Mutating a nanobody against a HigA family antidote protein

The target was the HigA family addiction module antidote protein from Lactobacillales.

Target sequence: MLHRENKIKEYHTSSAADLLKEVMDYYDITQKDLAARIGVSQKNISDILNRKRFLTEVLALRIEKIMGISSKLLLALDSNYKLNLAKANINN

Starting nanobody, numbered sequentially along the chain: EVQLVESGGGLVQAGESLRLSCAASGSIDDFIFVGWYRQPPGKQREGVAAIIGGIEIQYAESVKGRFAISKANAKNTVYLQMNSLRPEDTAVYYCKVSVASRSYWGQGTQVTVSS

Structure prediction before any mutation:
């Protein structure tokens, strides 16, 4: 019971990449299509989806305009995800 | 692991309604994506309705005003109310939920709308 909250949060910690993958599948949008629509390289999209980098505010706004996902939600997911990574690293 | 079971499909006449249900084996409160997809005969699977981030609802343009997605967290169930059905709505309908990097699909339920 003592570590239940931390383990549940880590298990259920979603990033913007996780949601973006689902919404891309929902609209049948490829990484190539998304990159072209938001004006970045396909490599940039791939890196975001693999969590090698995180969304900037500008990119989140562009994604919202194109896909209808709240930019606030996307940034909040990434903020929470990064916080959980930082908590794990501090405990090491 | 989450298991999903869809129900409520069937054969109906154009203009009629159906309500699809998707019962999850666990809590749906934490899912970042809850959605319905359909695969029409001979076509690719397509998104129909989704609840994003637990609150934001999206619909395919072809179903806006006719379909309504909802969820009952206490029953761990997602619903799709389909009104004013048309023959082009004929498809296998799939429920999907996602948390973190994991996605879970139901088995699908057939909806056939006759003219």
């Amino acid at each position: 019971m003592l570590h239940r909250e931390n383990k549940i949060k880590e298990y259920h910690t979603s990033s913007a990449a996780d949601l973006l993958k689902e919404v891309m599948d929902y609209y049948d949008i490829t990484q190539k299509d998304l990159a072209a629509r938001i004006g970045v390289s396909q490599k940039n999209i791939s890196d975001i989806l693999n969590r090698k980098r995180f969304l900037t505010e500008v990119l989140a706004l562009r994604i919202e305009k194109i896909m209808g996902i709240s930019s606030k939600l996307l940034l909040a997911l990434d903020s929470n995800y990064k916080l959980n990574l930082a908590k794990a690293n501090i405990n090491n | 692991e989450v298991q999903l079971v869809e129900s409520g499909g069937g054969l109906v006449q154009a203009g009629e309604s159906l309500r699809l249900s998707c019962a999850a084996s666990g809590s749906i409160d934490d899912f970042i994506f809850v959605g319905w997809y359909r695969q029409p005969p001979g076509k690719q699977r397509e998104g129909v309705a989704a609840i994003i981030g637990g609150i934001e609802i999206q619909y395919a343009e072809s179903v806006k005003g006719r379909f309504a997605i909802s969820k009952a967290n206490a029953k761990n169930t997602v619903y799709l109310q389909m009104n004013s059905l048309r023959p082009e709505d004929t498809a296998v309908y799939y429920c999907k939920v996602s948390v973190a990097s994991r996605s879970y699909w139901g088995q699908g339920t057939q909806v056939t709308v006759s003219s």

All structures and binding outcomes described here were predicted from computed complexes, not measured.

1. Q58M strengthened predicted binding by a wide margin over the starting design, which was the first reference. Gln58, in the binder's CDR2, had made hydrogen bonds to target Tyr26, Tyr27 and the Gly68 backbone. Met58 instead packed against target Val23, Tyr26 and Tyr27. Binder Ile52 also gained contact with target Ile69, and the backbone of binder Ala60 bonded to target Tyr26. A flexible, nonpolar side chain probably suited this largely hydrophobic helical surface better than an amide did. This design became the reference.

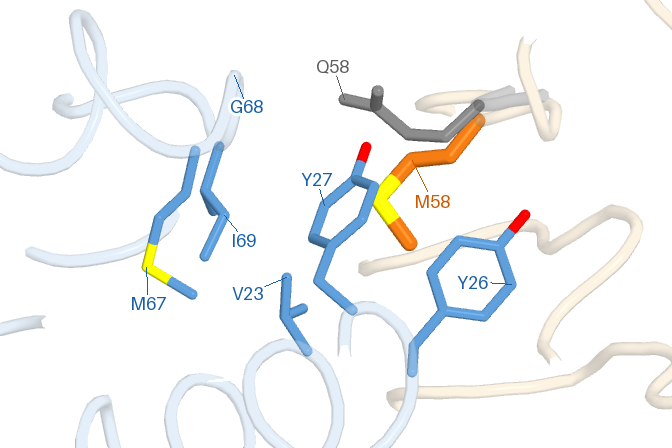
Q58M, with the old side chain in gray, the new one in orange, and target residues including Val23, Tyr26 and Tyr27 in blue. These views use one predicted model apiece and draw its polar contacts as dashes; the text goes by what most predictions agree on, which may be fewer bonds.

2. After A50L/V99N/S101N, the binder was predicted to hold the target far more loosely than the reference did. Ala50 in CDR2 had rested against target Tyr26, while Val99 and Ser101 in CDR3 had only grazed the target. The mutant could not be placed reliably, so its contacts were unknown. Leucine may have been too large for the space beside Tyr26, but its effect could not be separated from those of the asparagines. The reference was kept.

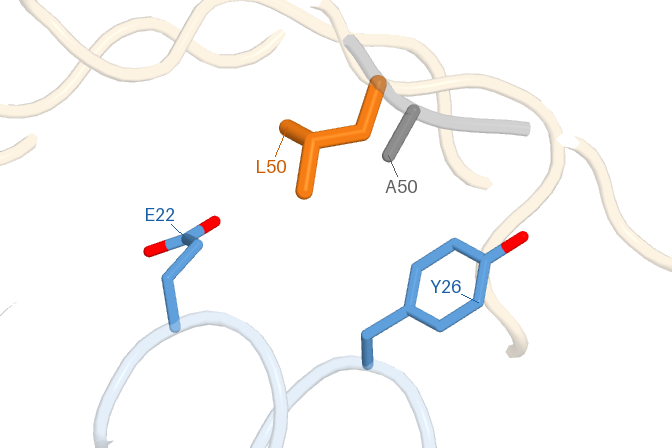
A50L with target Glu22 and Tyr26.

3. The computed effect of I32D/G53S/S98P on binding was strongly detrimental. Ile32 in CDR1 had packed against target Ser14, Asp18 and Leu19, Gly53 in CDR2 had skimmed target Leu73, and Ser98 in CDR3 had hydrogen-bonded to target Glu22. No dependable model of the new complex emerged. Aspartate might have been repelled by Asp18, and proline cannot donate a hydrogen bond, but no single mutation could be blamed. All three were dropped.

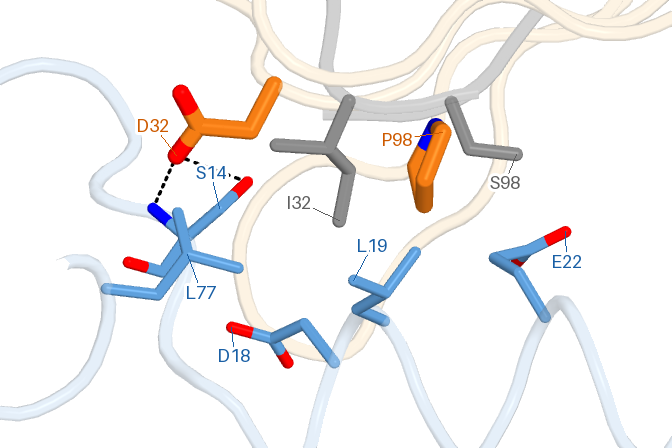
I32D and S98P with target Ser14, Asp18, Leu19 and Glu22.

4. Relative to the reference, E56G/S101G/S103R seemed to disfavor complex formation in the prediction. Glu56 in CDR2 had packed against and hydrogen-bonded to target Ser70, whereas Gly56 made no lasting contact. In CDR3, position 101 stayed at the fringe, and Arg103 replaced serine's hydrogen bond to target Glu22 with a salt bridge and packing, also bonding to the backbone of target Lys21. The lost Ser70 contacts or the flexibility of the glycines may have outweighed these gains. The set was not kept.

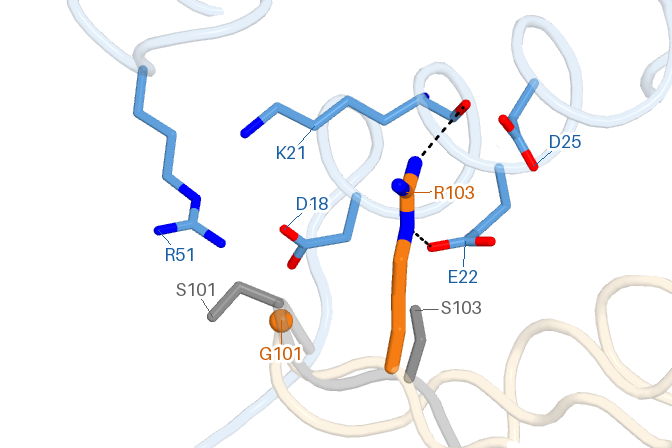
S103R and S101G with target Asp18, Lys21, Glu22, Asp25 and Arg51.

5. S98K greatly weakened predicted binding and was discarded. Binder Ser98 had lain against target Glu22 and hydrogen-bonded to it. Lys98 formed a salt bridge with Glu22 and packed against both it and target Asp18. Those contacts looked favorable and did not explain the loss. Possibly the position had room only for a short side chain, or burying the charge cost more than the ion pair returned.

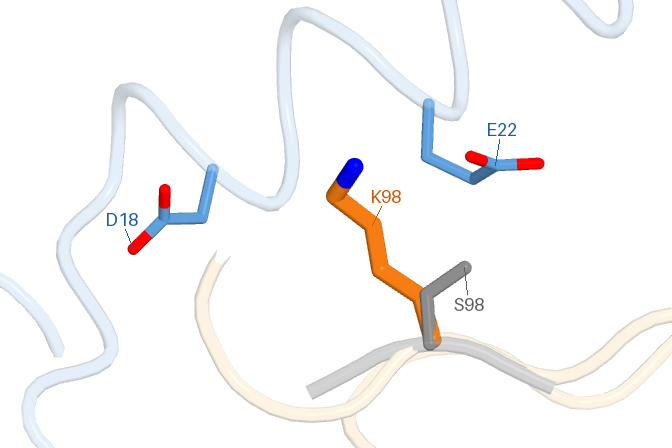
S98K beside target Asp18 and Glu22.

6. After S103R alone, the binder was expected to hold the target more tightly than the reference did. Ser103 in CDR3 had offered target Glu22 a hydrogen bond, and Arg103 both packed against that residue and formed a salt bridge with it. A long, positive side chain plausibly complemented the acidic face of the helix from this position. The result also pointed to the glycines as the source of the loss in step 4. This design became the reference.

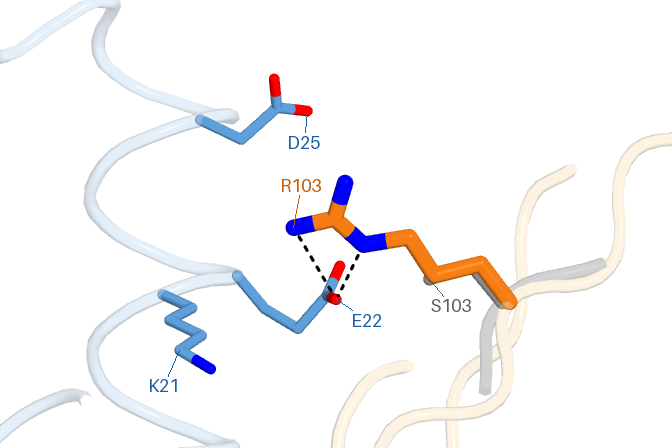
S103R with target Lys21, Glu22 and Asp25.

7. The predicted effect of I32F on binding was severely detrimental. Binder Ile32 had fitted against target Ser14, Asp18 and Leu19, but with phenylalanine there the binder's placement was too uncertain for contacts to be read. Both side chains are hydrophobic, so the size and rigid shape of the ring were the likely problem. Isoleucine stayed.

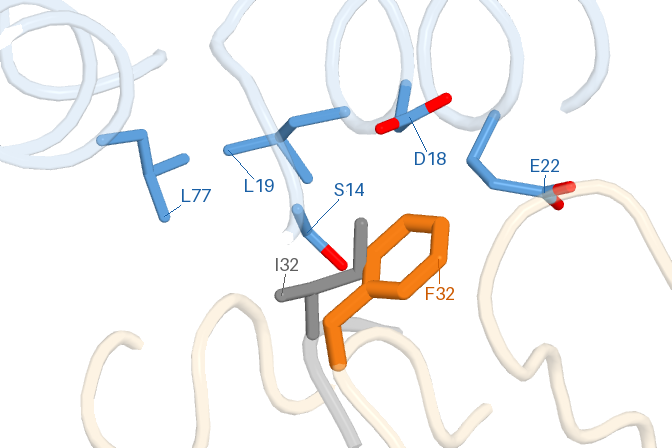
I32F among target Ser14, Asp18, Leu19, Glu22 and Leu77.

8. Compared with the reference, S101G appeared to disfavor the modeled complex. Binder Ser101 had only brushed target Asp18, and Gly101 made similarly faint contact with target Asp18 and Arg51, so the contacts offered little explanation. Glycine allows more backbone conformations and may have made CDR3 costlier to hold in its bound shape. The mutation, which may also have contributed to the loss in step 4, was dropped.

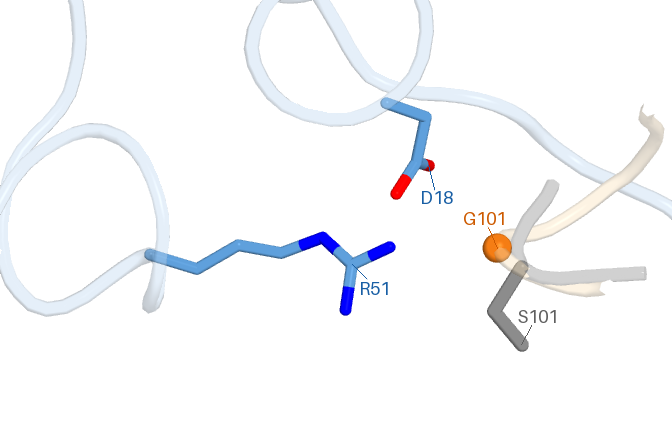
S101G with target Asp18 and Arg51.

9. G54D weakened computed binding to the target. Gly54 in CDR2 had made no consistent contact, and Asp54 only just reached target Tyr11, so no lost interaction accounted for the result. The loop may have relied on backbone angles that glycine adopts easily, or extra negative charge may have been unwelcome near a partly acidic site. The reference was retained.

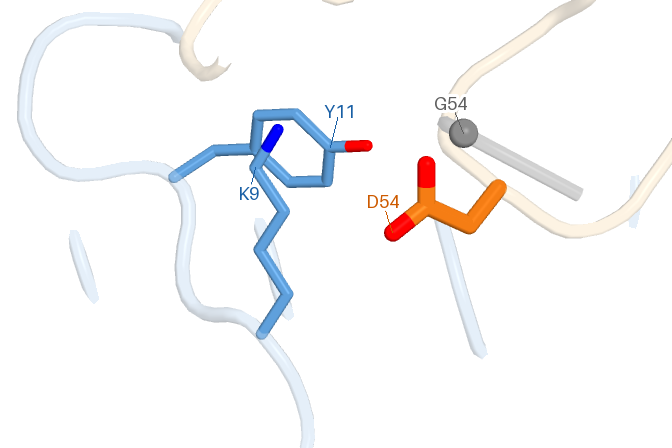
G54D with target Lys9 and Tyr11.

10. After F33Y, the modeled binder held the target more loosely than the reference did. Tyr33 in CDR1 packed against target Glu22 and Tyr26, as Phe33 had, but contacts changed elsewhere. Target Asp25 lost its hydrogen bond from binder Tyr37 and its salt bridge with binder Lys96, pairing with binder Arg103 instead. Binder Ile52 also came away from target Val23. Accommodating the added hydroxyl apparently disturbed the surrounding interface, and phenylalanine was kept.

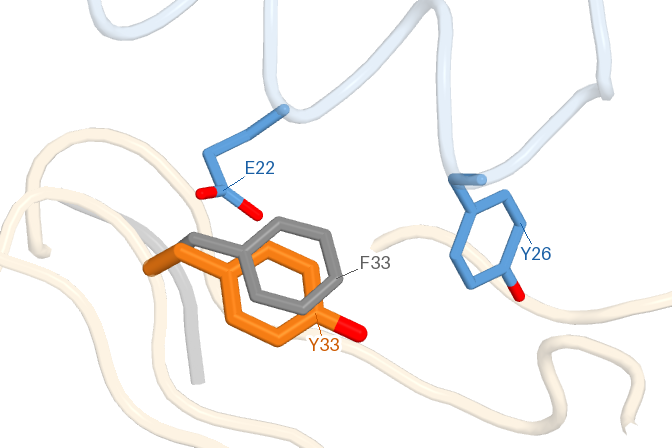
F33Y beside target Glu22 and Tyr26.

11. The effect of A100N on predicted binding was detrimental. Ala100 in CDR3 had packed against target His12 and used its backbone to hydrogen-bond to target Ser14. Asn100 kept the His12 contact but bonded to the backbone of target Thr13 instead, while binder Ser101 gained hydrogen bonds to target Asp18 and Arg51. These new bonds, which would compete with water, may not have made up for the lost link to Ser14. The mutation was not carried forward.

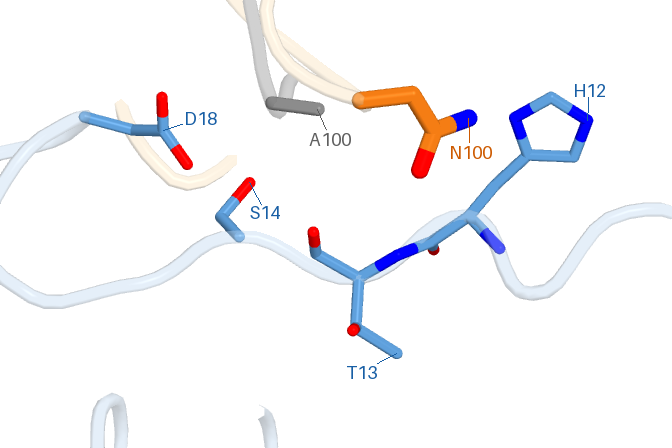
A100N with target His12, Thr13, Ser14 and Asp18.

12. Relative to the reference, I32L seemed to make the computed complex less favorable. Binder Leu32 preserved the packing against target Ser14, Asp18 and Leu19 and even reached target Leu77, so the contacts alone did not explain the decline. Together with step 7, this suggested that the site preferred the particular shape of isoleucine, which branches close to the backbone. Ile32 again remained.

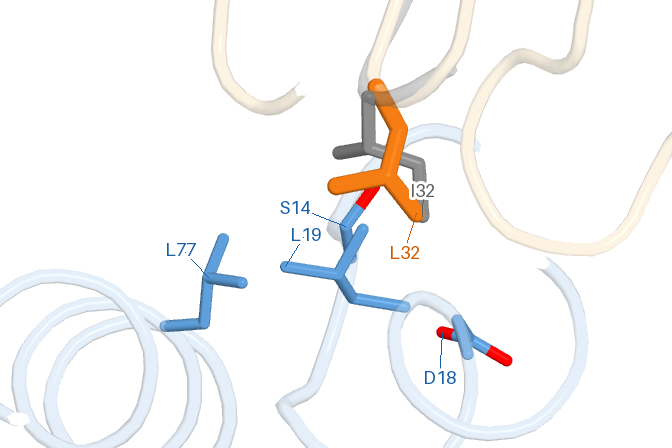
I32L among target Ser14, Asp18, Leu19 and Leu77.

13. E56Q/Y59I/R102Y strengthened predicted binding. In CDR2, Glu56 had engaged only target Ser70, whereas Gln56 hydrogen-bonded to the backbones of target Gly68 and Ser70 and packed against Ile69 between them. An amide can donate as well as accept hydrogen bonds, which may have suited this loop. Binder Ile59 grazed target Tyr26, as Tyr59 had. In CDR3, the packing of Arg102 against target His12 gave way to faint contact between Tyr102 and target Tyr11. No mutation could be credited individually, and all three entered the reference.

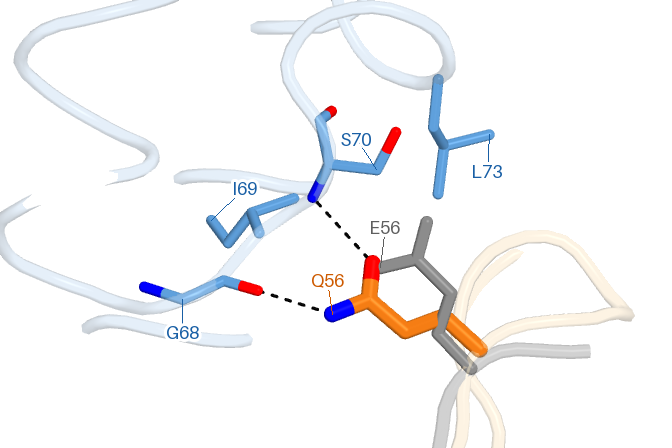
E56Q with target Gly68, Ile69, Ser70 and Leu73.

14. After D30I/I59V/S101R, the binder was predicted to hold the target about as tightly as the reference did. Asp30 in CDR1 had made no persistent contact, and Ile30 merely skimmed target His12. Binder positions 59 and 101 remained in marginal contact with target Tyr26 and Asp18, respectively. These peripheral sites seemed tolerant, although opposing effects could have canceled. The reference did not change.

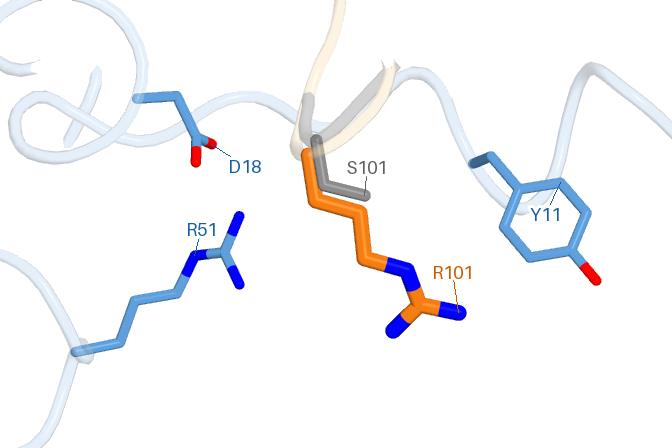
S101R with target Tyr11, Asp18 and Arg51.

15. The modeled effect of Q56V on binding was strongly detrimental. Binder Val56 kept none of glutamine's steady contacts with the target loop from Gly68 to Ser70. Binder Ile52 also lost its packing against target Ile69 and Leu73, and binder Tyr37 lost its hydrogen bond to target Asp25, although binder Arg103 gained a salt bridge there. Like glycine in step 4, valine presumably lacked the reach and the polar tip to secure the loop. Gln56 was retained.

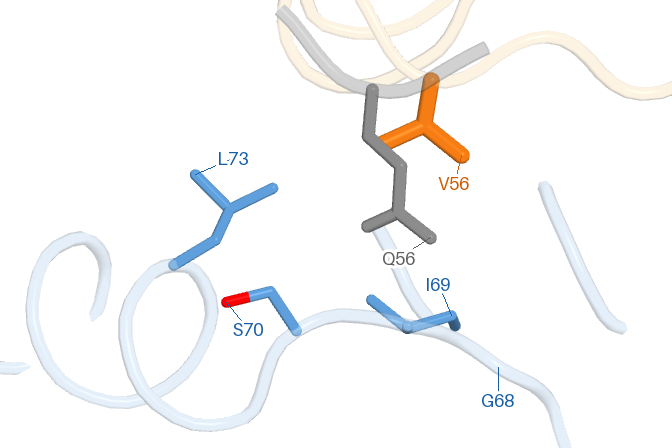
Q56V with target Gly68, Ile69, Ser70 and Leu73.

16. Relative to the reference, the reversion R103S seemed to leave predicted complex formation essentially unaffected. Binder Ser103 restored its hydrogen bond to target Glu22 in place of arginine's salt bridge and packing. Arginine had helped in step 6, so its advantage may have depended on the rest of the sequence, which had since changed at positions including neighboring 102. The contacts did not settle this, and Arg103 stayed.

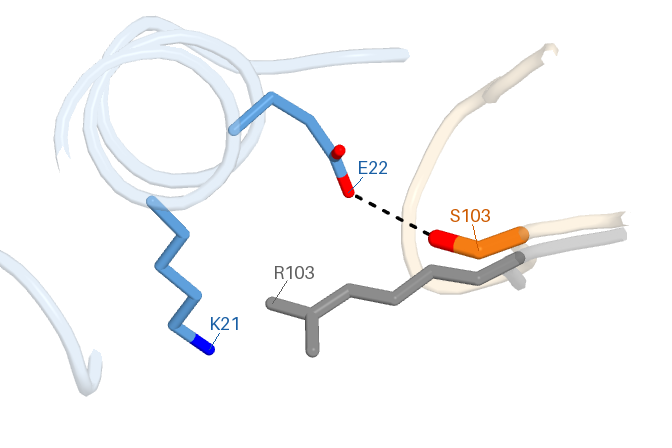
R103S beside target Lys21 and Glu22.

17. V99L left computed binding about the same. Val99 in CDR3 had made only glancing contact with target His12 and Ser14, and Leu99 did likewise. The larger side chain apparently found no further surface to cover, and the mutation was not adopted.

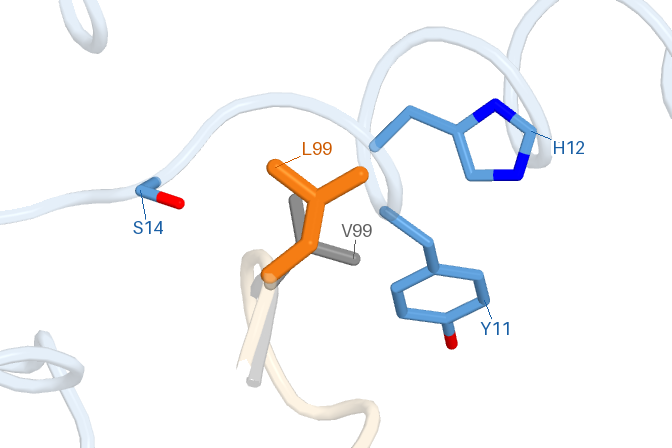
V99L with target Tyr11, His12 and Ser14.

The best design was the one from step 13. It carried E56Q/Q58M/Y59I/R102Y/S103R and was predicted to bind far better than the starting nanobody, with a confidently modeled interface.

Final sequence: EVQLVESGGGLVQAGESLRLSCAASGSIDDFIFVGWYRQPPGKQREGVAAIIGGIQIMIAESVKGRFAISKANAKNTVYLQMNSLRPEDTAVYYCKVSVASYRYWGQGTQVTVSS

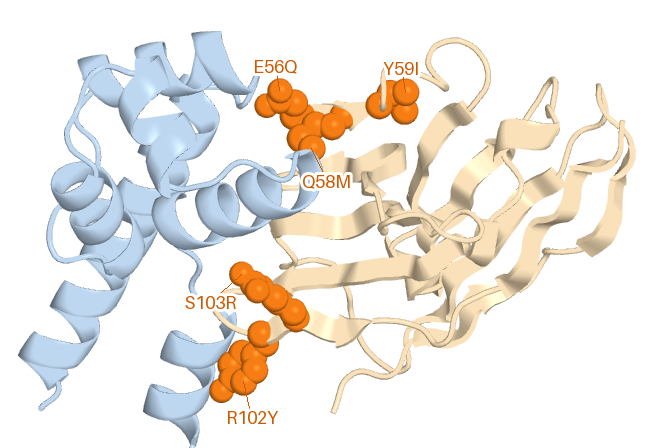
The whole final complex, with the target in pale blue, the binder in pale orange, and side chains that differ from the start as orange spheres.

The predictions favored close-fitting nonpolar side chains over the target's helical surface. Binder Met58 covered target Val23, Tyr26 and Tyr27, and binder Ile52 spanned target Leu19, Val23, Ile69 and Leu73. Target Tyr26 was central, also meeting binder Phe33, Tyr37 and Ala50 and the backbone of framework residues Val48 and Ala49. At binder position 32, isoleucine was preferred to both leucine and phenylalanine.

For the acidic target residues Glu22 and Asp25, the favored design supplied positive charge and hydrogen-bond donors. Binder Lys96 paired with both, Tyr37 bonded to Asp25, and the small Ser98 bonded to Glu22. Either arginine or serine served at binder position 103 in the final sequence. The target's loops were held by binder Gln56, a long polar side chain reaching the backbone of Gly68 and Ser70, and by the backbone of binder Ala100 at target Ser14.

The predictions argued against lysine at binder position 98, valine at 56, tyrosine at 33 and asparagine at 100. They also disfavored aspartate in place of Gly54 and glycine in place of Ser101, despite little contact at either site. Peripheral positions 30, 59 and 99 appeared to leave more freedom, whereas at Ile32 and Phe33 even conservative mutations weakened predicted binding.